# Varying a minibinder against an Aspergillus cyanovirin-N domain protein

The starting design was an 84-residue helical minibinder that rested its first and third helices, and the loop before the third, against a cyanovirin-N domain-containing protein from Aspergillus. All structures and outcomes here were predicted computationally; none was measured in an assay.

Target sequence, possibly a single domain of the protein: MQVPQTIAILALLTSASAHAIRQDDSTEAKADFSKTCDNITVRKGGNHLEAECTKTNGEKMKSSLDLNFCIRHTYGGMEAYADGHFYGNPGCTGCQILKDSPNTLQCVCGTSQVGAFKKATLDLDIMVWNNDGLTECYGHRADSI

Starting binder: MEEEFSRLLAEAYNALTAPFTASQVPEVLRAAGEVYQQLRELIRENAERPLESEDEPSPEDRMAILDQFEKQFNEKAARILANQ

In the binder's helix 1, Leu9, Ala10 and Tyr13 covered the target's Val114, Gly115 and Phe117. Binder loop residue Asp55 lay along the strand bearing target Lys118 and Lys119, while the binder's Pro57, Asp61, Ile65 and Phe69 gathered around a hydrophobic patch made by target Val108 and Phe117. From helix 3, Gln68 and Gln72 reached the target loop containing Gly88, Asn89 and Thr93.

## Gln72Glu

With Gln72Glu in helix 3, predicted binding was much stronger, and this candidate became the current lead. Glutamine had hydrogen-bonded to both the backbone and side chain of target Asn89; glutamate still lay against that residue but kept only the backbone bond. The contacts alone did not explain the gain, though a carboxylate may be the better acceptor there.

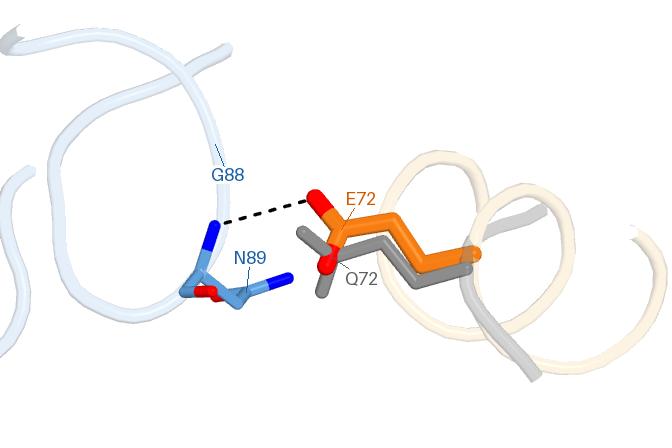
Gln72Glu beside target Gly88 and Asn89, with the old side chain gray, the new one orange and target residues blue. The close-ups each come from a single predicted structure, whose polar contacts are dashed; a bond that most other predictions lack is treated as absent in the text.

## Leu9Ala

Leu9Ala in helix 1 was computed to be about neutral, so the lead stood. Leucine had touched target Gly115 and Phe117, whereas alanine reached only Gly115, suggesting that leucine's contact with the aromatic residue added little.

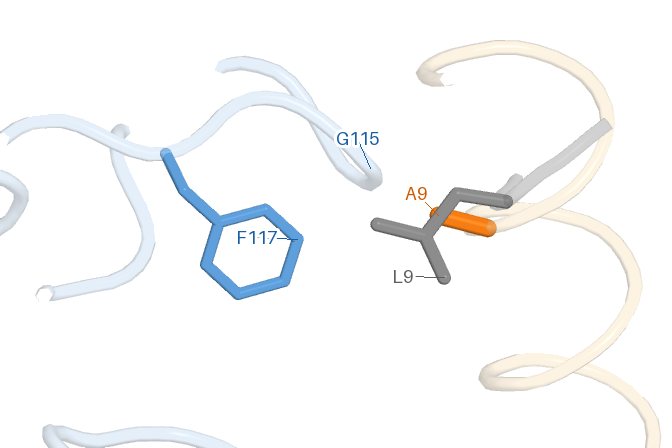
Leu9Ala with target Gly115 and Phe117.

## Ala15Ile and Ser58Asp

Together, Ala15Ile in helix 1 and Ser58Asp in the loop were computed to be favorable, and both were carried forward. Position 15 made no lasting target contact before or after. Serine had only grazed target Lys119, and aspartate formed a salt bridge with it, while binder Asp55 lost its bridge to target Lys118. Either the new charge pairing or an indirect effect of isoleucine could have been responsible.

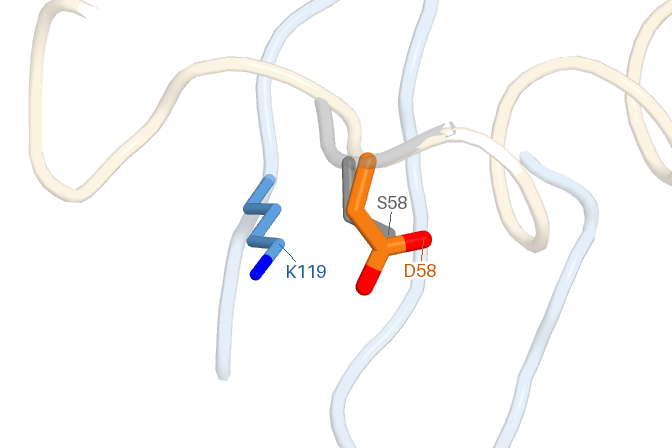
Ser58Asp beside target Lys119.

## Gln68Thr and Glu72Phe

Gln68Thr with Glu72Phe, both in helix 3, was expected to hurt and was not kept. Threonine stayed against target Gly88 and Thr93 and added a hydrogen bond to Thr93, which binder Ile65 now touched too. Phenylalanine rested on target Gly88 but gave up glutamate's contact with Asn89. Its ring cannot replace that backbone hydrogen bond, a loss that may have outweighed the additions.

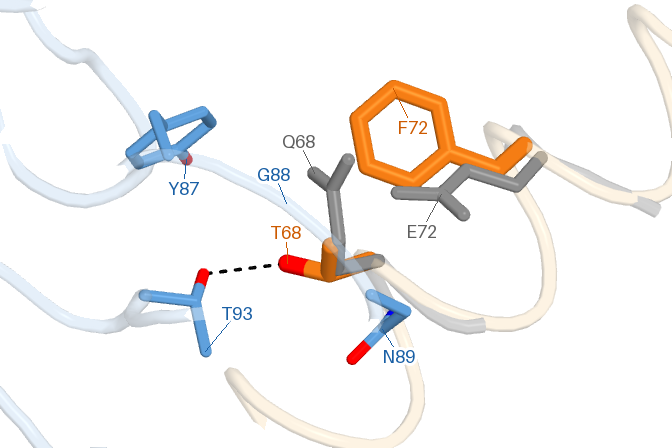
Gln68Thr and Glu72Phe with target Tyr87, Gly88, Asn89 and Thr93.

## Ile65Arg

Ile65Arg in helix 3 made predicted binding much weaker. Isoleucine had nestled against target Val108 and Phe117, and with arginine the binder could not be placed reliably. A long, charged side chain probably suited that hydrophobic patch poorly.

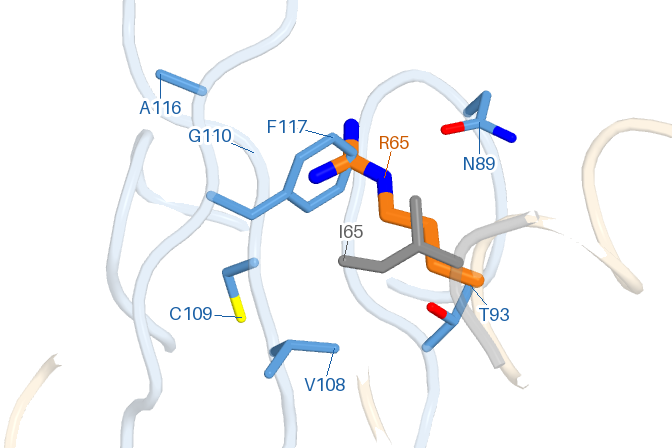
Ile65Arg laid onto the earlier design's pose, near target Thr93, Val108 and Phe117.

## Asp55Glu and Ile65Gln

Combining Asp55Glu and Ile65Gln was computed to be strongly unfavorable. Asp55 had leaned on target Lys118 and shared a backbone hydrogen bond with Lys119; the candidate's own contacts were too uncertain to read. A polar amide facing target Val108 and Phe117 was a plausible cause, but the longer loop side chain could have contributed.

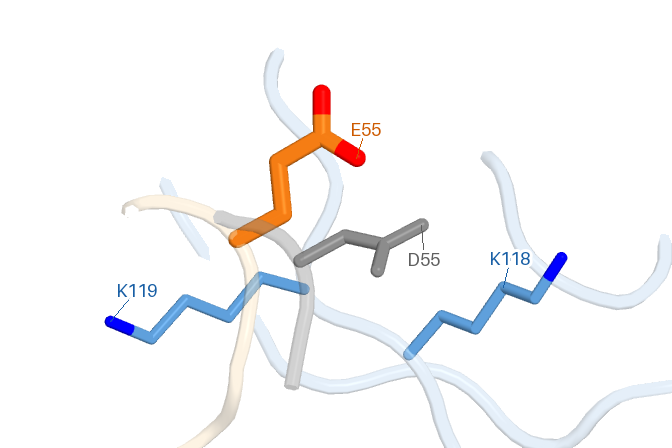
Asp55Glu superimposed on the earlier design's pose, with target Lys118 and Lys119.

## Asp55Ala and Asp58Met

The loop edits Asp55Ala and Asp58Met were expected to hurt greatly. The aspartates had respectively touched target Lys118 and formed a salt bridge with Lys119, and no dependable arrangement emerged without them. Removing both negative charges beside these lysines may have been costly, though neither edit was tested alone.

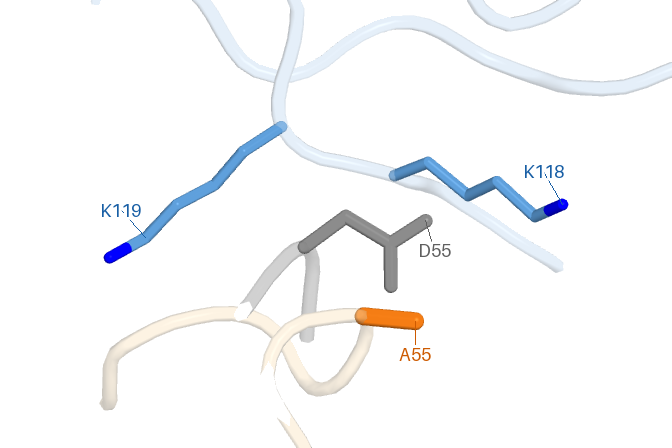
Asp55Ala placed on the earlier design's pose, beside target Lys118 and Lys119.

## Ile65Glu

For Ile65Glu, predicted binding was far weaker than for the current lead. The binder's position became uncertain once a carboxylate replaced the hydrocarbon against target Val108 and Phe117. Since arginine had fared similarly, the site appeared to need a nonpolar side chain and to reject either charge.

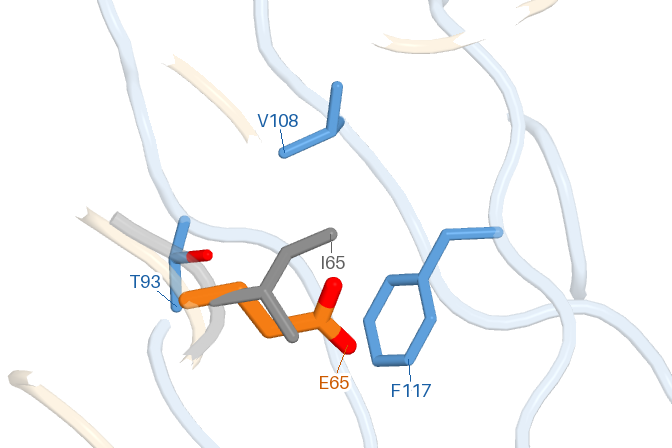
Ile65Glu overlaid on the earlier design's pose, with target Thr93, Val108 and Phe117.

## Leu9Ala and Asp58Thr

Leu9Ala paired with Asp58Thr was expected to help, and this candidate became the current lead. Alanine again kept target Gly115 and let go of Phe117. Threonine only brushed target Lys119, while binder Tyr13 gained contact with target Asn89. The salt bridge from position 58 thus seemed dispensable. Leu9Ala had been neutral alone, but in a different background, so the gain could not be assigned firmly to threonine.

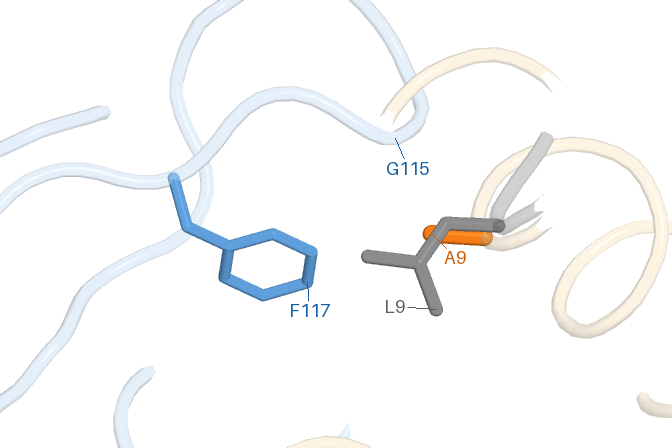
Leu9Ala shown against target Gly115 and Phe117.

## Asp61Glu

Asp61Glu, early in helix 3, was computed to be highly unfavorable. Aspartate had sat against target Val108, and the glutamate candidate yielded no trustworthy pose. With the charge unchanged, the extra methylene group was the likely difficulty.

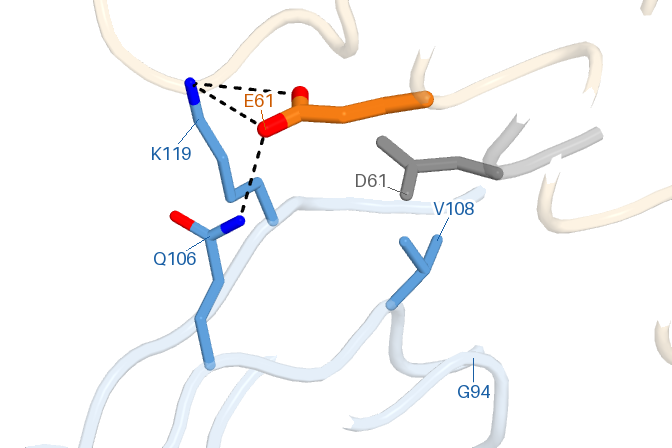
Asp61Glu among target Gly94, Gln106, Val108 and Lys119.

## Ala64Tyr

Ala64Tyr in helix 3 left predicted binding much weaker. Alanine had just reached target Thr93 and Gly94, whereas tyrosine left the complex poorly defined. There was probably too little room for a ring between the helix and this target loop.

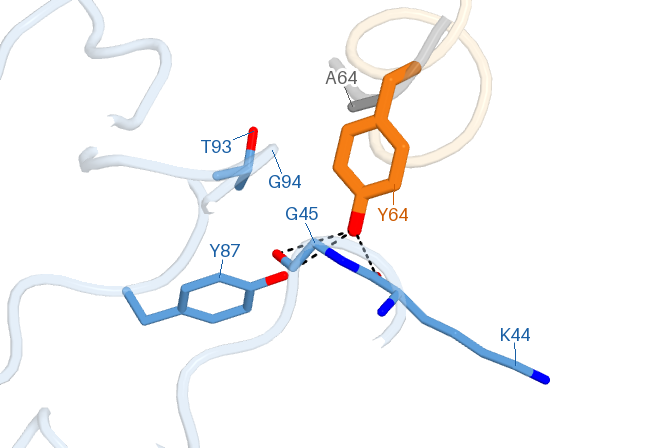
Ala64Tyr with target Lys44, Gly45, Tyr87, Thr93 and Gly94.

## Leu16Pro and Glu56Ser

Leu16Pro in helix 1 and Glu56Ser in the loop were together expected to hurt badly. The original residues had made only glancing contact with target Asn89 and Lys119, respectively, yet the candidate had no reliable placement. Proline may have disrupted the helix, although the loop's lost charge could also have mattered.

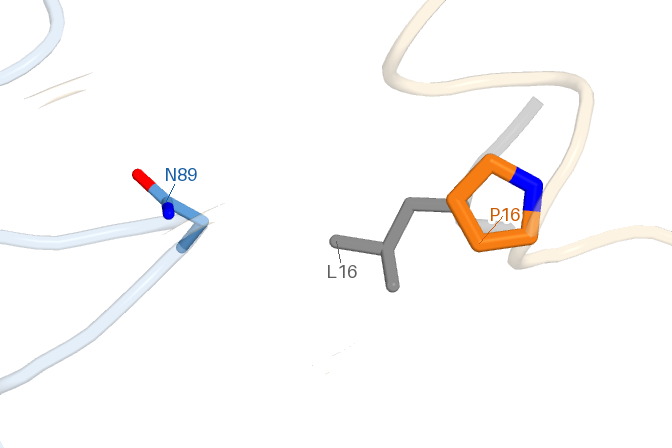
Leu16Pro near target Asn89.

## Asp55Asn and Phe69Arg

With Asp55Asn in the loop and Phe69Arg in helix 3, predicted binding was far weaker. Phenylalanine had lain against target Asn89 and Phe117, and aspartate along Lys118 and Lys119; the new contacts could not be established. The pair put a charge at the hydrophobic patch and removed one beside the lysines, and either might have done harm.

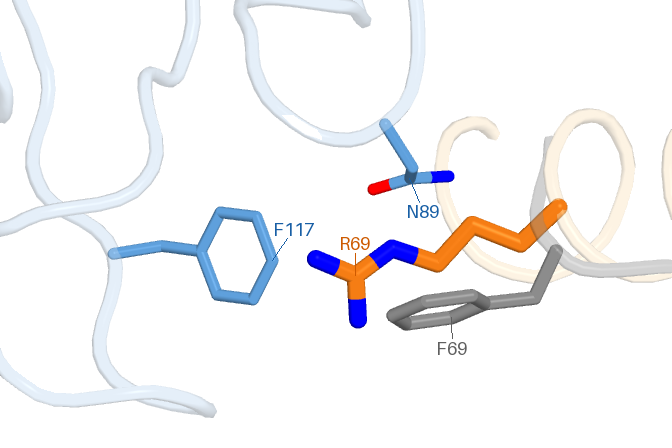
Phe69Arg laid onto the earlier design's pose, with target Asn89 and Phe117.

## Leu16Met

Leu16Met was computed to be unfavorable, leaving the current lead in place. Both side chains skimmed target Asn89, but with methionine, binder Tyr13 lost its own contact there. Leucine may have helped position the tyrosine, a helical turn away.

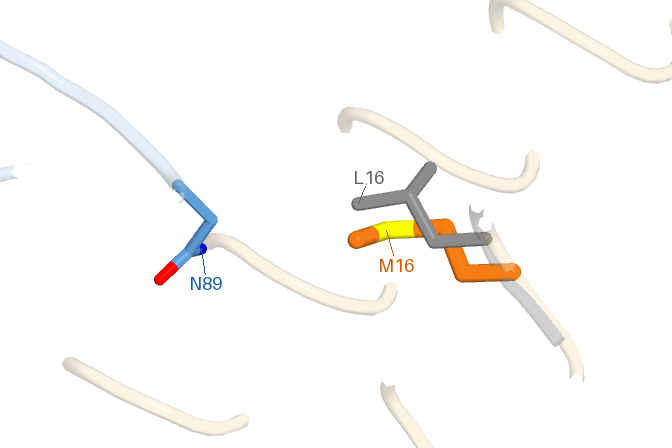
Leu16Met beside target Asn89.

## Glu60Phe and Glu72Leu

The helix 3 edits Glu60Phe and Glu72Leu gave much weaker predicted binding. Glu60 had made no consistent target contact, whereas in the current lead Glu72 touched target Gly88 and Asn89 and hydrogen-bonded to the Asn89 backbone. The candidate's pose was uncertain. Leucine's inability to make that bond offered one explanation, without excluding an effect at position 60.

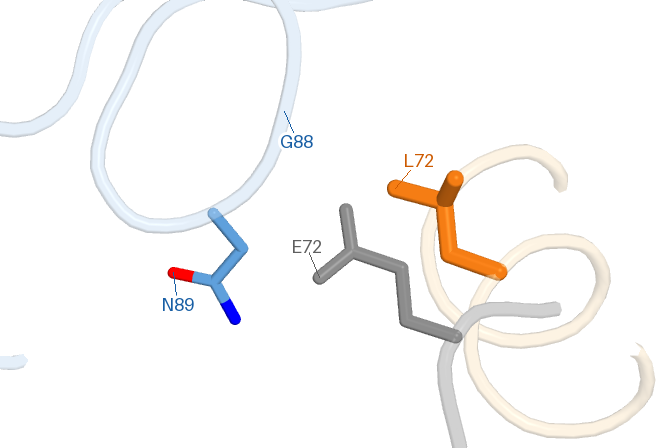
Glu72Leu with target Gly88 and Asn89.

## Gln68Arg

Gln68Arg was expected to hurt severely. Glutamine had fitted against target Gly88 and Thr93, and with arginine no clear binding arrangement emerged. Its greater length or positive charge may have been hard to accommodate along this loop.

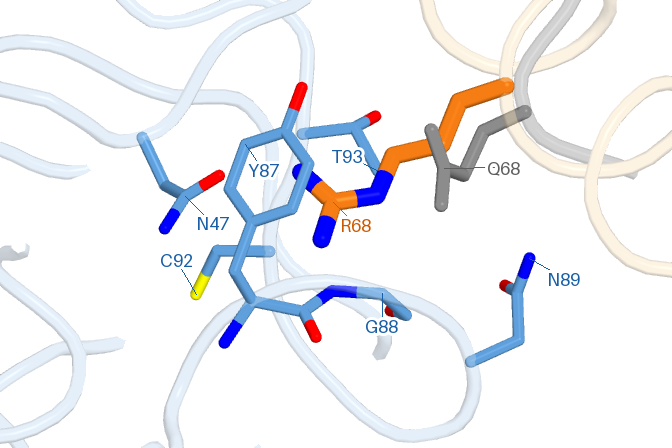
Gln68Arg overlaid on the earlier design's pose, near target Tyr87, Gly88, Asn89 and Thr93.

## Ile65Val and Glu72Gln

Ile65Val together with Glu72Gln was computed to be very unfavorable. Valine shortened the side chain facing target Val108 and Phe117, and glutamine removed the charge beside Asn89; their contacts could not be read with confidence. Reversing the earlier edit at position 72 probably contributed, so valine's own effect remained unknown.

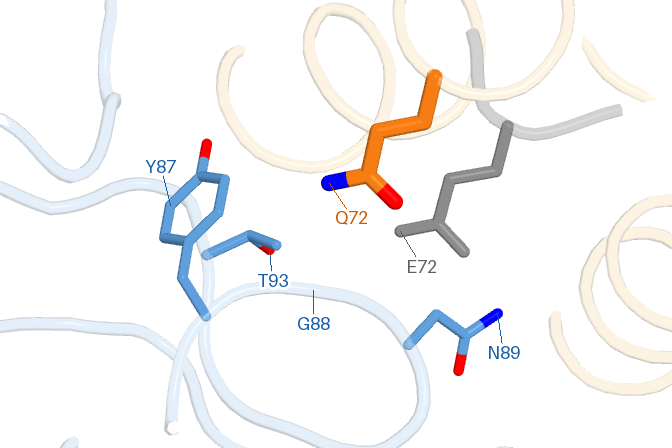
Glu72Gln with target Tyr87, Gly88, Asn89 and Thr93.

## Ser6Asn and Ile65Met

After Ser6Asn in helix 1 and Ile65Met in helix 3, predicted binding was much weaker. Asparagine touched target Gly115 and Ala116 but lacked serine's hydrogen bond to the Gly115 backbone. Methionine still covered target Val108 and Phe117, yet binder Gln68 lost target Gly88, and binder Glu72 no longer packed against target Asn89. Either edit might have shifted how the binder sat.

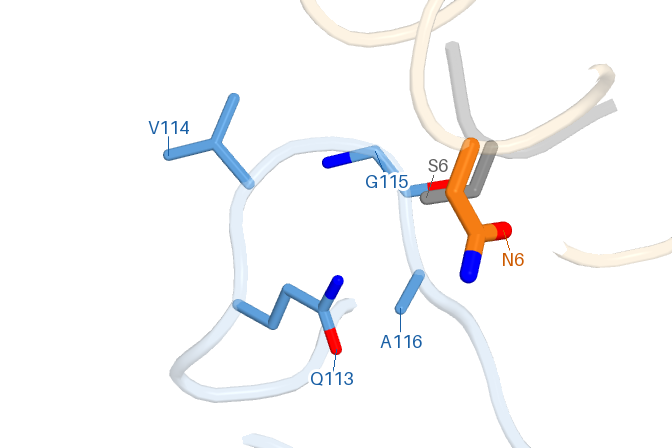
Ser6Asn beside target Gln113, Val114, Gly115 and Ala116.

## Phe5Tyr and Ala10Arg

Phe5Tyr and Ala10Arg, both in helix 1, were expected to hurt substantially and were not kept. Tyrosine grazed target Gly115 and Phe117 as phenylalanine had, and arginine retained alanine's contact with Val114. However, binder Ser6 lost its hydrogen bond to target Gly115, and binder Tyr13 parted from target Asn89. The added bulk may have displaced the helix.

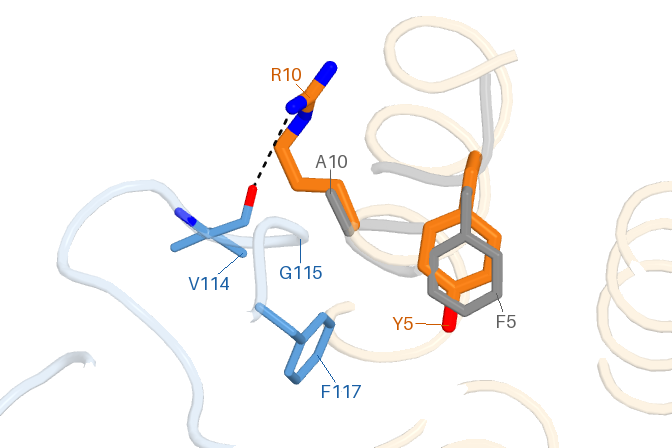
Phe5Tyr and Ala10Arg with target Val114, Gly115 and Phe117.

## The design with Leu9Ala, Ala15Ile, Ser58Thr and Gln72Glu

The best design overall was the candidate produced by Leu9Ala and Asp58Thr, which also carried Gln72Glu and Ala15Ile. Its predicted binding was far stronger than that of the start, and its interface was modelled with confidence.

Final binder: MEEEFSRLAAEAYNILTAPFTASQVPEVLRAAGEVYQQLRELIRENAERPLESEDEPTPEDRMAILDQFEKEFNEKAARILANQ

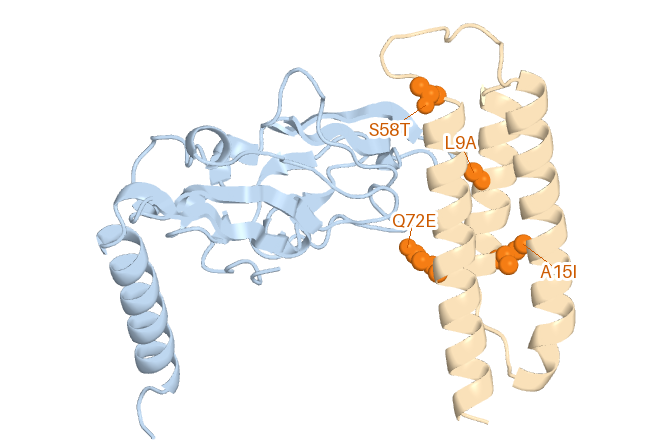
The whole final complex, with the target pale blue, the binder pale orange and side chains that differ from the start as orange spheres.

The predictions favored a nonpolar center, with binder Pro57, Ile65 and Phe69 over the target's Val108 and Phe117 patch, and a short aspartate at position 61 on its edge. Along the target loop around Asn89, they favored glutamine at binder position 68 and glutamate at 72, hydrogen-bonded to the target backbone. The best design also held binder Asp55 along the target's lysine-bearing strand and presented small residues, Ser6, Ala9 and Ala10, to target Val114 and Gly115. Binder Tyr13 spanned target Val114 and Asn89, apparently supported by binder Leu16. Position 58 needed no salt bridge.

On the binder, the predictions argued most directly against either charge at position 65, glutamate at 61, a bulky ring at 64, arginine at 68 and, less strongly, methionine at 16. Paired edits gave less certain grounds to avoid larger side chains at 6 and 10, proline in helix 1, stripping the loop of its aspartates, a charge at 69 or a hydrophobic residue at 72.